User: How can a nanobody grip a surface where exposed hydrophobic side chains lie among lysines and arginines? The target is bacterial large ribosomal subunit protein bL17.

Target: MRHRVKMRKLKRPTPHRLALLRQLACDLILSGKIETTTAKAKELRRFVEKLITKAKEFDPNNTKSPQSINSARYIFSFLQNKKAVKKLLEEITPKFKDRPGGYIRIIKLYQRAGDSAQKSIITFVN

Starting nanobody: QVQLVESGGGVVQTGDSLMLSCTVSGHIPYPDLDGWFRQTPRKQREFVAAILASDGSTIYGNSVKGRFTVSRDNAKNMVYLRMNSLKPEDTAVYFCAVIARLSDDPTSDDPKTYWGQGTQVTVSS

Computed backbone of the complex, before any changes:
């Protein structure tokens, strides 16, 4: 019974959901804004804010420190896109050095015509 | 008291251009977006175009991308929608809107939307 565990309520992200979040995160970072469903925007906010918090551990004046290396590796493991990582570390995160949290703004639009999910614009806080 | 007043609507022909204007008056404490929406009688209000307060960048609905341009004059507190290459399917009531937060919390999910009264645009074949 090596793989038997007591019944538990575990959430396991699917590979497709992780790939979707990665693509949306890269798109947001590279373009500065995207339009998506409100539900996807809320999920994406949690992931990108975690990345920004981790990116604040990166010291541009000491890029070889263990803290900077760990930050960059963590961010790359999620984004898997060198351009997005570079933009997050060098352009986006510095704007938030004095901000303890709340880096992402979700602007709810209303539903498009027909019976479809609510849309939002997700962007960085100014 | 916040007021949004649209102008510039009218009847035009297919292929024509038209510019809508919106005057924004009153105090809006934490604006996120200035934008344009449109509505026909049988459909929900559709997103057309917006300018983000965060960086001044613009975003467009797919049906108008490449034909419409949104802009803002901050000194006059006015928002514009230039509509080129108009088609009969662009016929709608066009609404100016400002989407804003009620507090300084940038993570708030419950925005306030300020709407204008709307201006009719009719594009004839």
């Amino acid at each position: 019974m090596r793989h038997r565990v007591k019944m538990r309520k575990l959430k396991r992200p699917t590979p497709h959901r992780l790939a979707l979040l990665r693509q949306l995160a890269c798109d947001l970072i590279l373009s500065g804004k995207i339009e998506t469903t409100t539900a996807k925007a809320k999920e994406l906010r949690r992931f990108v804010e975690k990345l920004i918090t981790k990116a604040k551990e990166f010291d541009p004046n000491n890029t070889k420190s263990p803290q900077s290396i760990n930050s960059a590796r963590y961010i790359f493991s999620f984004l898997q896109n060198k351009k997005a990582v570079k933009k997050l570390l060098e352009e986006i995160t510095p704007k938030f050095k004095d901000r303890p949290g709340g880096y992402i703004r979700i602007i709810k639009l209303y539903q498009r015509a027909g019976d479809s999910a609510q849309k939002s614009i997700i962007t960085f806080v100014n | 008291q916040v007021q949004l007043v649209e102008s510039g609507g009218g009847v035009v022909q297919t292929g024509d251009s038209l510019m809508l204007s919106c005057t924004v008056s009153g105090h809006i404490p934490y604006p996120d977006l200035d934008g344009w929406f449109r509505q026909t009688p049988r459909k929900q209000r559709e997103f057309v175009a917006a300018i983000l307060a965060s960086d001044g960048s613009t975003i467009y609905g797919n049906s108008v991308k490449g034909r419409f341009t949104v802009s803002r004059d901050n000194a006059k507190n006015m928002v514009y929608l230039r509509m080129n290459s108009l088609k009969p399917e662009d016929t709608a009531v066009y609404f100016c809107a400002v989407i804003a937060r009620l507090s300084d919390d940038p993570t708030s999910d419950d925005p306030k939307t300020y709407w204008g009264q709307g201006t009719q645009v009719t594009v004839s074949s």

Model: It has to cover the greasy patches while accommodating the charges beside them. All structures and outcomes here are computed, not measured. Numbering runs sequentially along each chain, without an antibody scheme.

User: In CDR2, Leu52 rests against target Lys33 and Ile121, and Thr58 grazes that lysine. What does p.Leu52Arg/p.Thr58Val do?

Model: It is expected to hurt badly. No reliable pose emerges, so contacts cannot explain why. Arginine may repel target Lys33, but neither mutation is isolated.

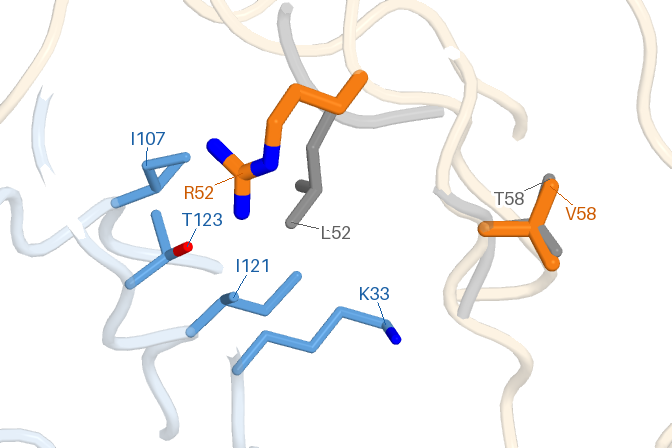
The p.Leu52Arg/p.Thr58Val mutant overlaid on the earlier pose, with old side chains gray, new ones orange, and target Lys33, Ile107, Ile121 and Thr123 blue. Throughout, dashed lines are the polar contacts of just the one model drawn; some don't hold up in repeat predictions, and the text doesn't count them.

User: And p.Ser108Gly in CDR3? The serine has a backbone hydrogen bond to target Arg105.

Model: The modelled interaction is essentially unchanged, so serine stays. Glycine makes no lasting contact, though a new backbone bond from binder Thr58 to target Lys33 may compensate.

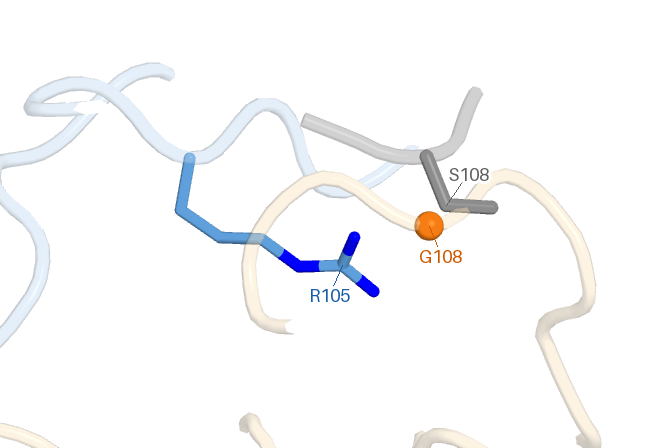
The p.Ser108Gly site beside target Arg105.

User: CDR2's Ser54 touches target Asn126 and bonds to it through the backbone. What about p.Ser54Asn?

Model: This is expected to help, and the mutant becomes the working design. Asparagine still touches target Asn126 and hydrogen-bonds to Thr123 and the Phe124 backbone. Its amide probably reaches partners that serine cannot.

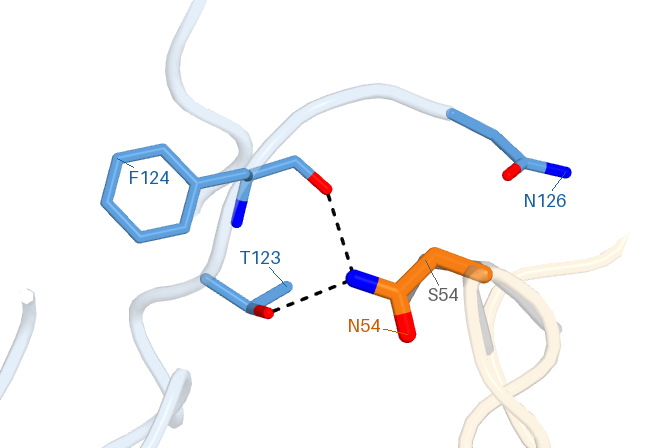
The p.Ser54Asn site with target Thr123, Phe124 and Asn126.

User: What about p.Thr58Asn/p.Ile59Met? The threonine grazes target Lys33, while the isoleucine lies against target Lys33, Glu35 and Ile121.

Model: The modelled interaction gets stronger, and both mutations carry forward. Binder Asn58 stays peripheral, while Met59 adds target Ile34 and binder Asp109 gains a salt bridge to target Lys108. Flexible methionine may fit better, though this pair cannot assign credit.

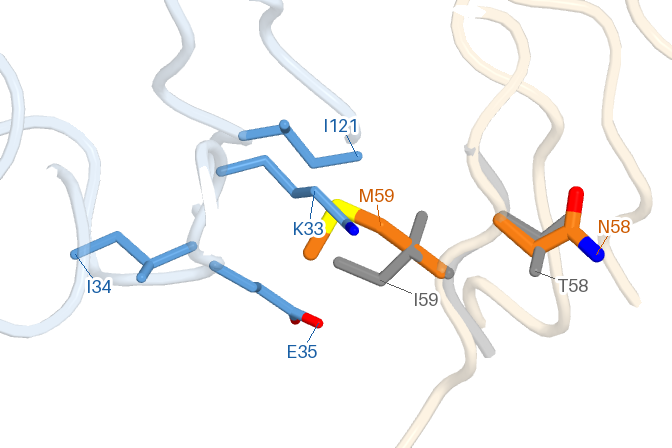
The p.Thr58Asn/p.Ile59Met sites with target Lys33, Ile34, Glu35 and Ile121.

User: CDR1's Asp32 salt-bridges target Arg105 and touches Ile107. CDR3's Pro106 touches target Val125 and has a backbone bond to Arg105. How does p.Asp32Gln/p.Pro106Glu fare?

Model: It is expected to be a much weaker binder. Glutamine keeps only target Ile107, and glutamate finds no stable partner. Lost bonds to target Arg105 may be responsible, through either mutation.

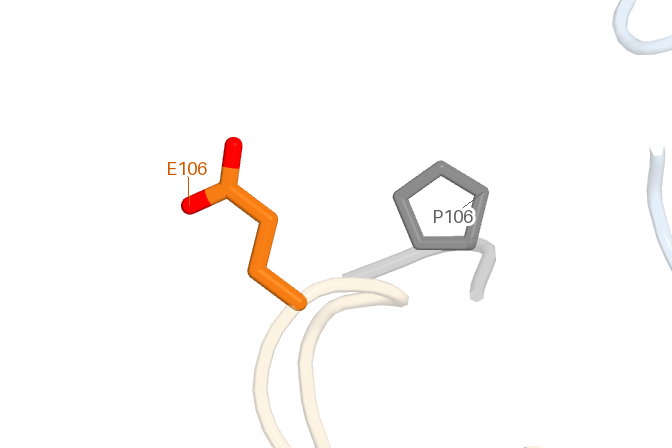
The p.Pro106Glu site, with the old binder overlaid on the new pose and no target residue near enough to draw.

User: Would p.Asn54Ser matter, given the asparagine's bonds to target Thr123, Phe124 and Asn126?

Model: The reversion is expected to hurt. Only the backbone bond to target Asn126 survives, supporting a role for the amide.

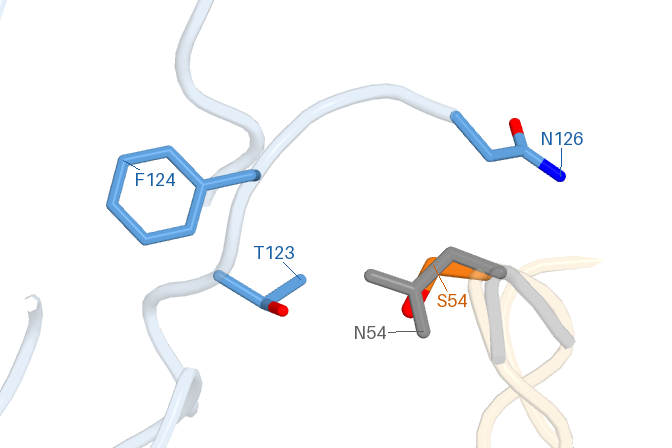
The p.Asn54Ser site with target Thr123, Phe124 and Asn126.

User: What if p.Asp32Thr alone replaces the aspartate contacting target Arg105 and Ile107?

Model: The modelled interaction gets far weaker, with no dependable pose to interpret. Losing the charge while adding a branch near the backbone may be the trouble.

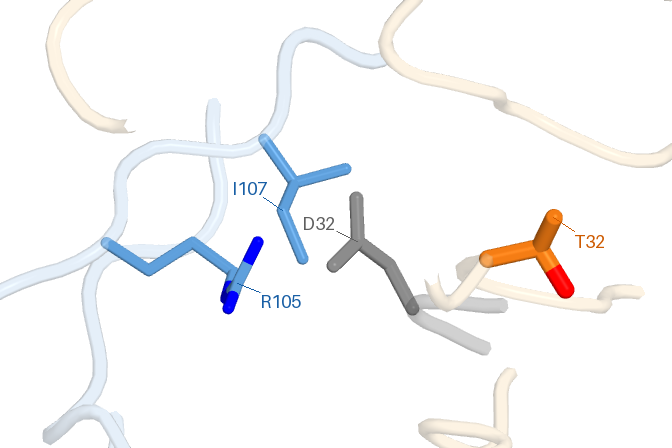
The p.Asp32Thr site with target Arg105 and Ile107.

User: And p.Asp32Ala/p.Pro106Ile? Both old residues bond to target Arg105, and they touch Ile107 and Val125, respectively.

Model: This pair is expected to hurt greatly. The replacements keep those hydrophobic contacts, but neither bonds to target Arg105, and binder Ser108 loses its bond there too. Packing apparently cannot compensate, though the blame cannot be divided.

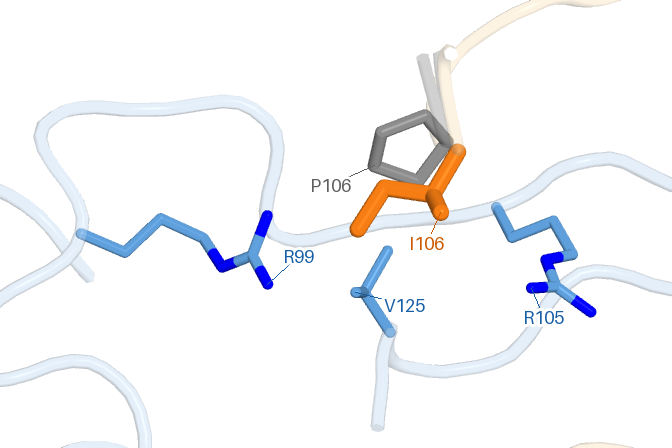
The p.Pro106Ile site with target Arg99, Arg105 and Val125.

User: Binder Asn54 bonds to target Thr123, Phe124 and Asn126, and binder Met59 covers target Lys33, Ile34, Glu35 and Ile121. What does p.Asn54Ser/p.Met59Ile do?

Model: The modelled interaction gets much weaker. Serine merely touches target Asn126, and isoleucine misses Glu35. The drop exceeds that for serine alone, suggesting that methionine contributes in its own right.

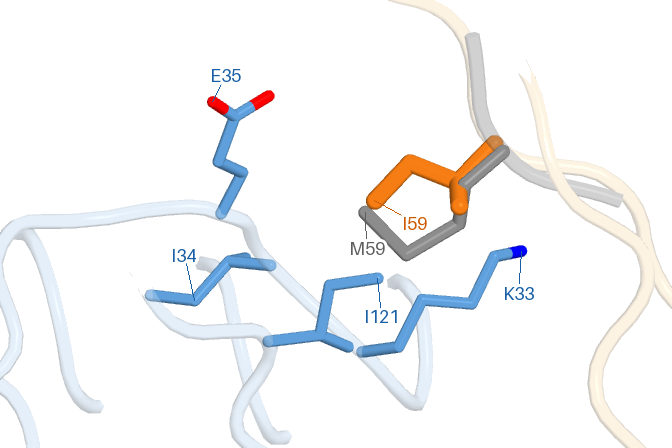
The p.Met59Ile site with target Lys33, Ile34, Glu35 and Ile121.

User: Binder Asn58 only brushes target Lys33. What about p.Asn58Tyr?

Model: Predicted binding holds level, and asparagine stays. Tyrosine also just skims that lysine, so this position probably contributes little.

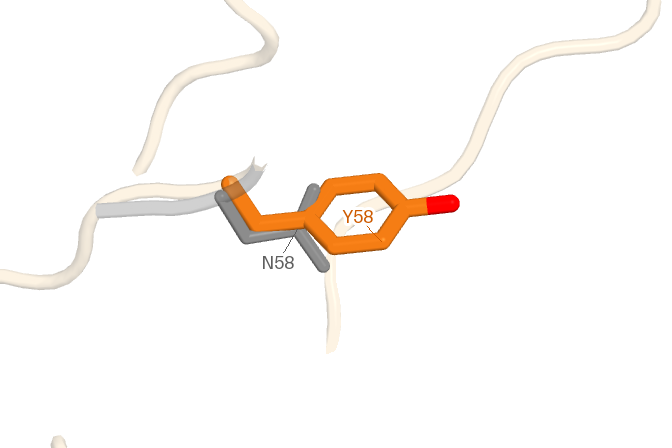
The p.Asn58Tyr site, with no target residue near enough to draw.

User: How does p.Asp32Leu do in place of the aspartate's salt bridge to target Arg105 and contact with Ile107?

Model: It is expected to be a weaker binder. Leucine lies against both residues but cannot pair with the charge. Binder Pro106, Ser108 and Asp109 also lose contacts, which may add to the cost.

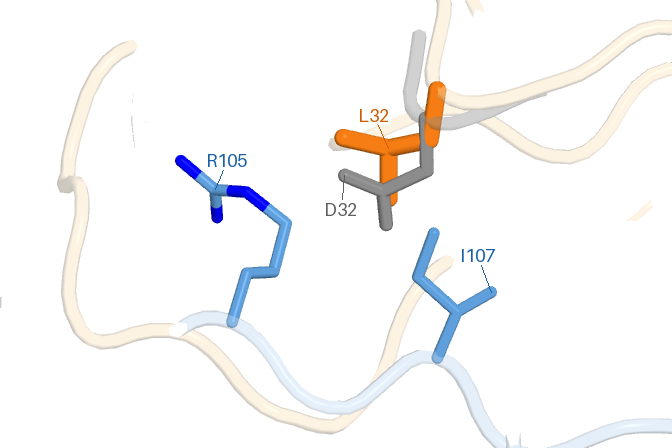
The p.Asp32Leu site with target Arg105 and Ile107.

User: And p.Asn54Trp/p.Asp109Ser? The asparagine bonds to target Thr123, Phe124 and Asn126, and the CDR3 aspartate pairs with target Lys108.

Model: Together they are expected to hurt severely. Tryptophan spreads over target Arg105, Ile107, Thr123 and Asn126 without hydrogen bonds, while serine scarcely reaches Lys108. Bulk seems a poor substitute for polar contacts, though either mutation could dominate.

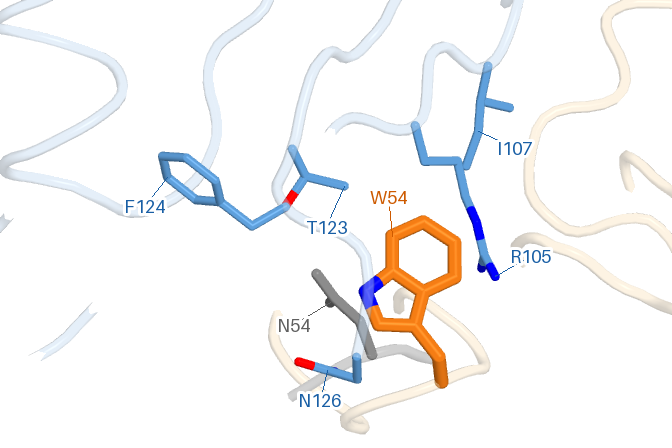
The p.Asn54Trp site with target Arg105, Ile107, Thr123, Phe124 and Asn126.

User: CDR3's Pro111 lightly touches the target's Gln111. What happens with p.Pro111Gln?

Model: This mutant is expected to be a stronger binder and becomes the working design. The new glutamine rests against target Lys108 and hydrogen-bonds to its backbone, while a close approach of like charges between binder Arg101 and target Arg105 disappears. These gains seemingly outweigh losing binder Pro106's backbone bond and Asp109's salt bridge.

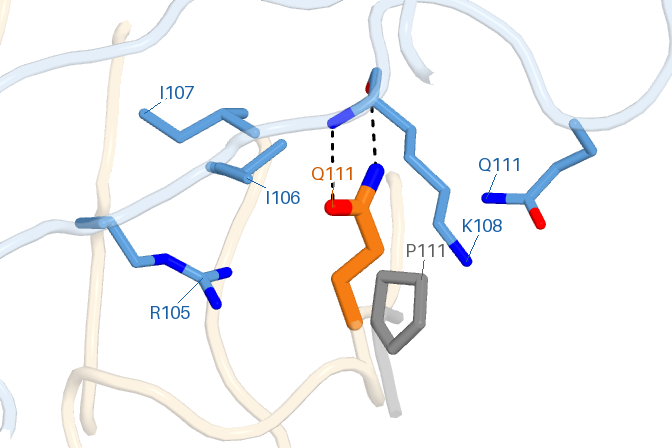
The p.Pro111Gln site with target Arg105, Ile106, Ile107, Lys108 and Gln111.

User: Binder Pro106 now just sits against target Val125. What about p.Pro106Asp?

Model: The modelled interaction hardly changes, so proline stays. Aspartate keeps target Val125 and adds a salt bridge to Arg99, perhaps only repaying the cost of shedding water.

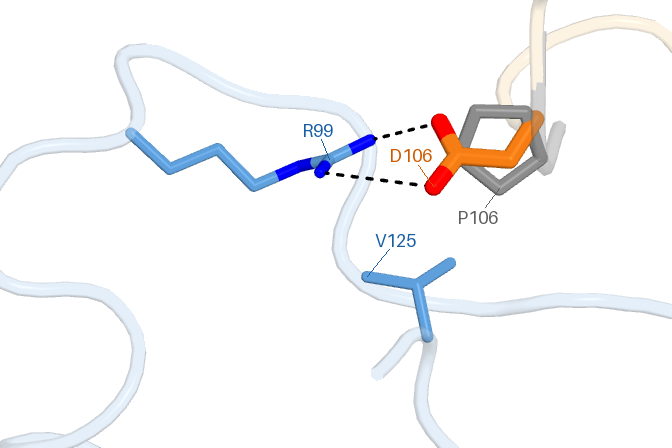
The p.Pro106Asp site with target Arg99 and Val125.

User: And p.Asp32Tyr/p.Asn54Thr? The aspartate engages target Arg105 and Ile107, and the asparagine engages target Thr123, Phe124 and Asn126.

Model: That is expected to hurt. Tyrosine keeps both neighbours but trades the salt bridge for a hydrogen bond, and threonine makes only a backbone bond to target Asn126. Either loss could explain it.

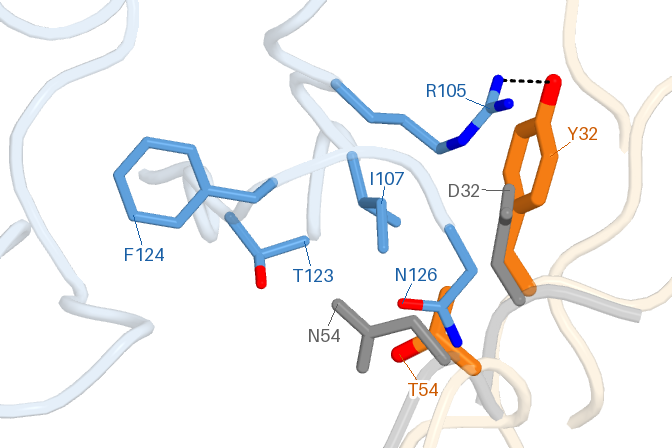
The p.Asp32Tyr/p.Asn54Thr sites with target Arg105, Ile107, Thr123, Phe124 and Asn126.

User: Binder Asn54 bonds to target Thr123 and Phe124, and binder Gln111 to target Lys108. What does p.Asn54Tyr/p.Gln111Arg do?

Model: The modelled interaction gets far weaker. Tyrosine touches target Arg105, Thr123 and Asn126 without hydrogen bonds. Arginine bonds to the target's Ile106 backbone and touches Ile107, but approaches positively charged Arg105. Lost bonds and repulsion may both contribute.

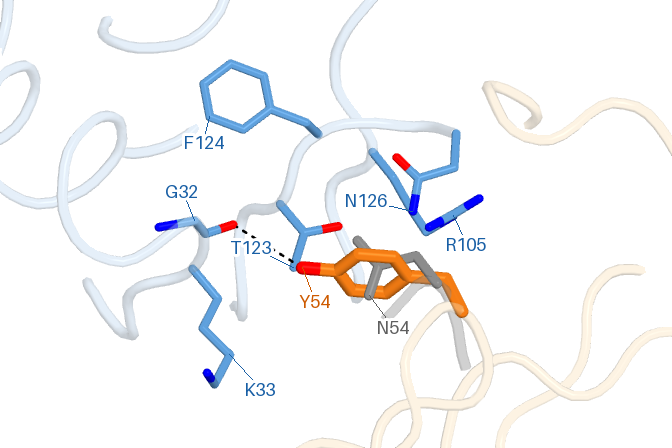
The p.Asn54Tyr site with target residues including Arg105, Thr123, Phe124 and Asn126.

User: What about p.Asp32Leu in this working design, where the aspartate still pairs with target Arg105 and touches Ile107?

Model: Here predicted binding is about the same, and aspartate stays. Leucine again contacts both residues, but now binder Ser108 keeps its bond and binder Leu33 gains target Ile107. The salt bridge's value apparently depends on its surroundings.

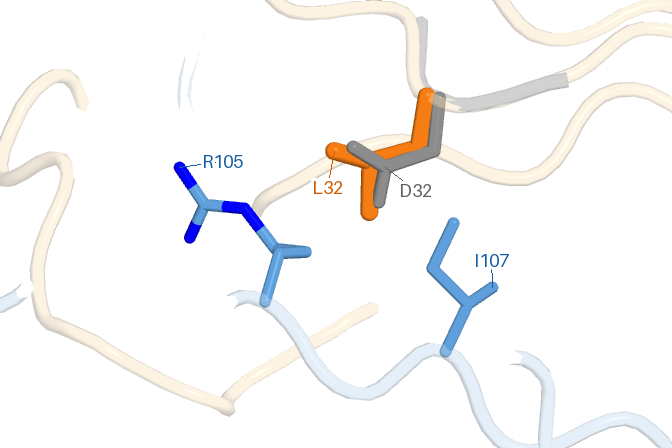
The p.Asp32Leu site with target Arg105 and Ile107.

User: Which design comes out best overall?

Model: The one carrying p.Ser54Asn/p.Thr58Asn/p.Ile59Met/p.Pro111Gln. Its interface is confidently predicted, and it is expected to be a much stronger binder than the starting nanobody.

Final sequence: QVQLVESGGGVVQTGDSLMLSCTVSGHIPYPDLDGWFRQTPRKQREFVAAILANDGSNMYGNSVKGRFTVSRDNAKNMVYLRMNSLKPEDTAVYFCAVIARLSDDPTSDDQKTYWGQGTQVTVSS

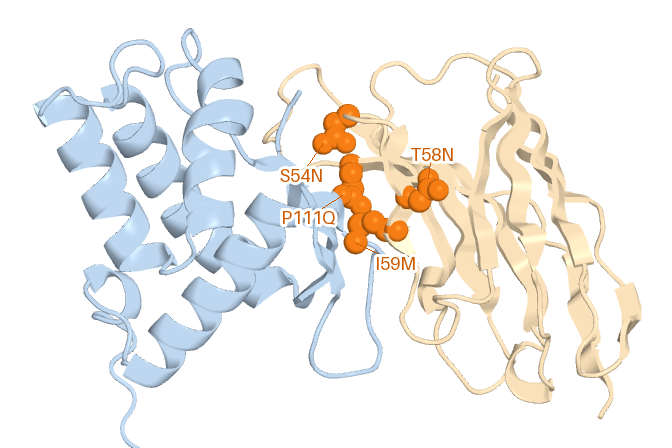
The final complex, with the target pale blue, the binder pale orange and side chains differing from the start as orange spheres.

User: What does this target want from a binder?

Model: The predictions favor neutral amides that reach the backbone of the target's strands: binder Asn54 for target Phe124 and the neighbouring Thr123 side chain, and binder Gln111 for target Lys108. They also favor flexible, hydrophobic methionine at binder position 59, beside Leu52 over target Lys33 and Ile121. Binder Phe37 and Phe47 cover target Leu109, and binder Ile99 covers target Ile107, though no mutant tests them.

Aspartate is the safest choice at binder position 32, facing target Arg105, with leucine tolerated in one setting. Binder positions 58, 106 and 108 each accept a substitution without predicted gain. The predictions argue against threonine at 32 and serine at 54. Less certainly, since the evidence comes from paired mutations, they discourage bulky aromatics at 54 and arginine at 52 or 111, near the target's own positive charges.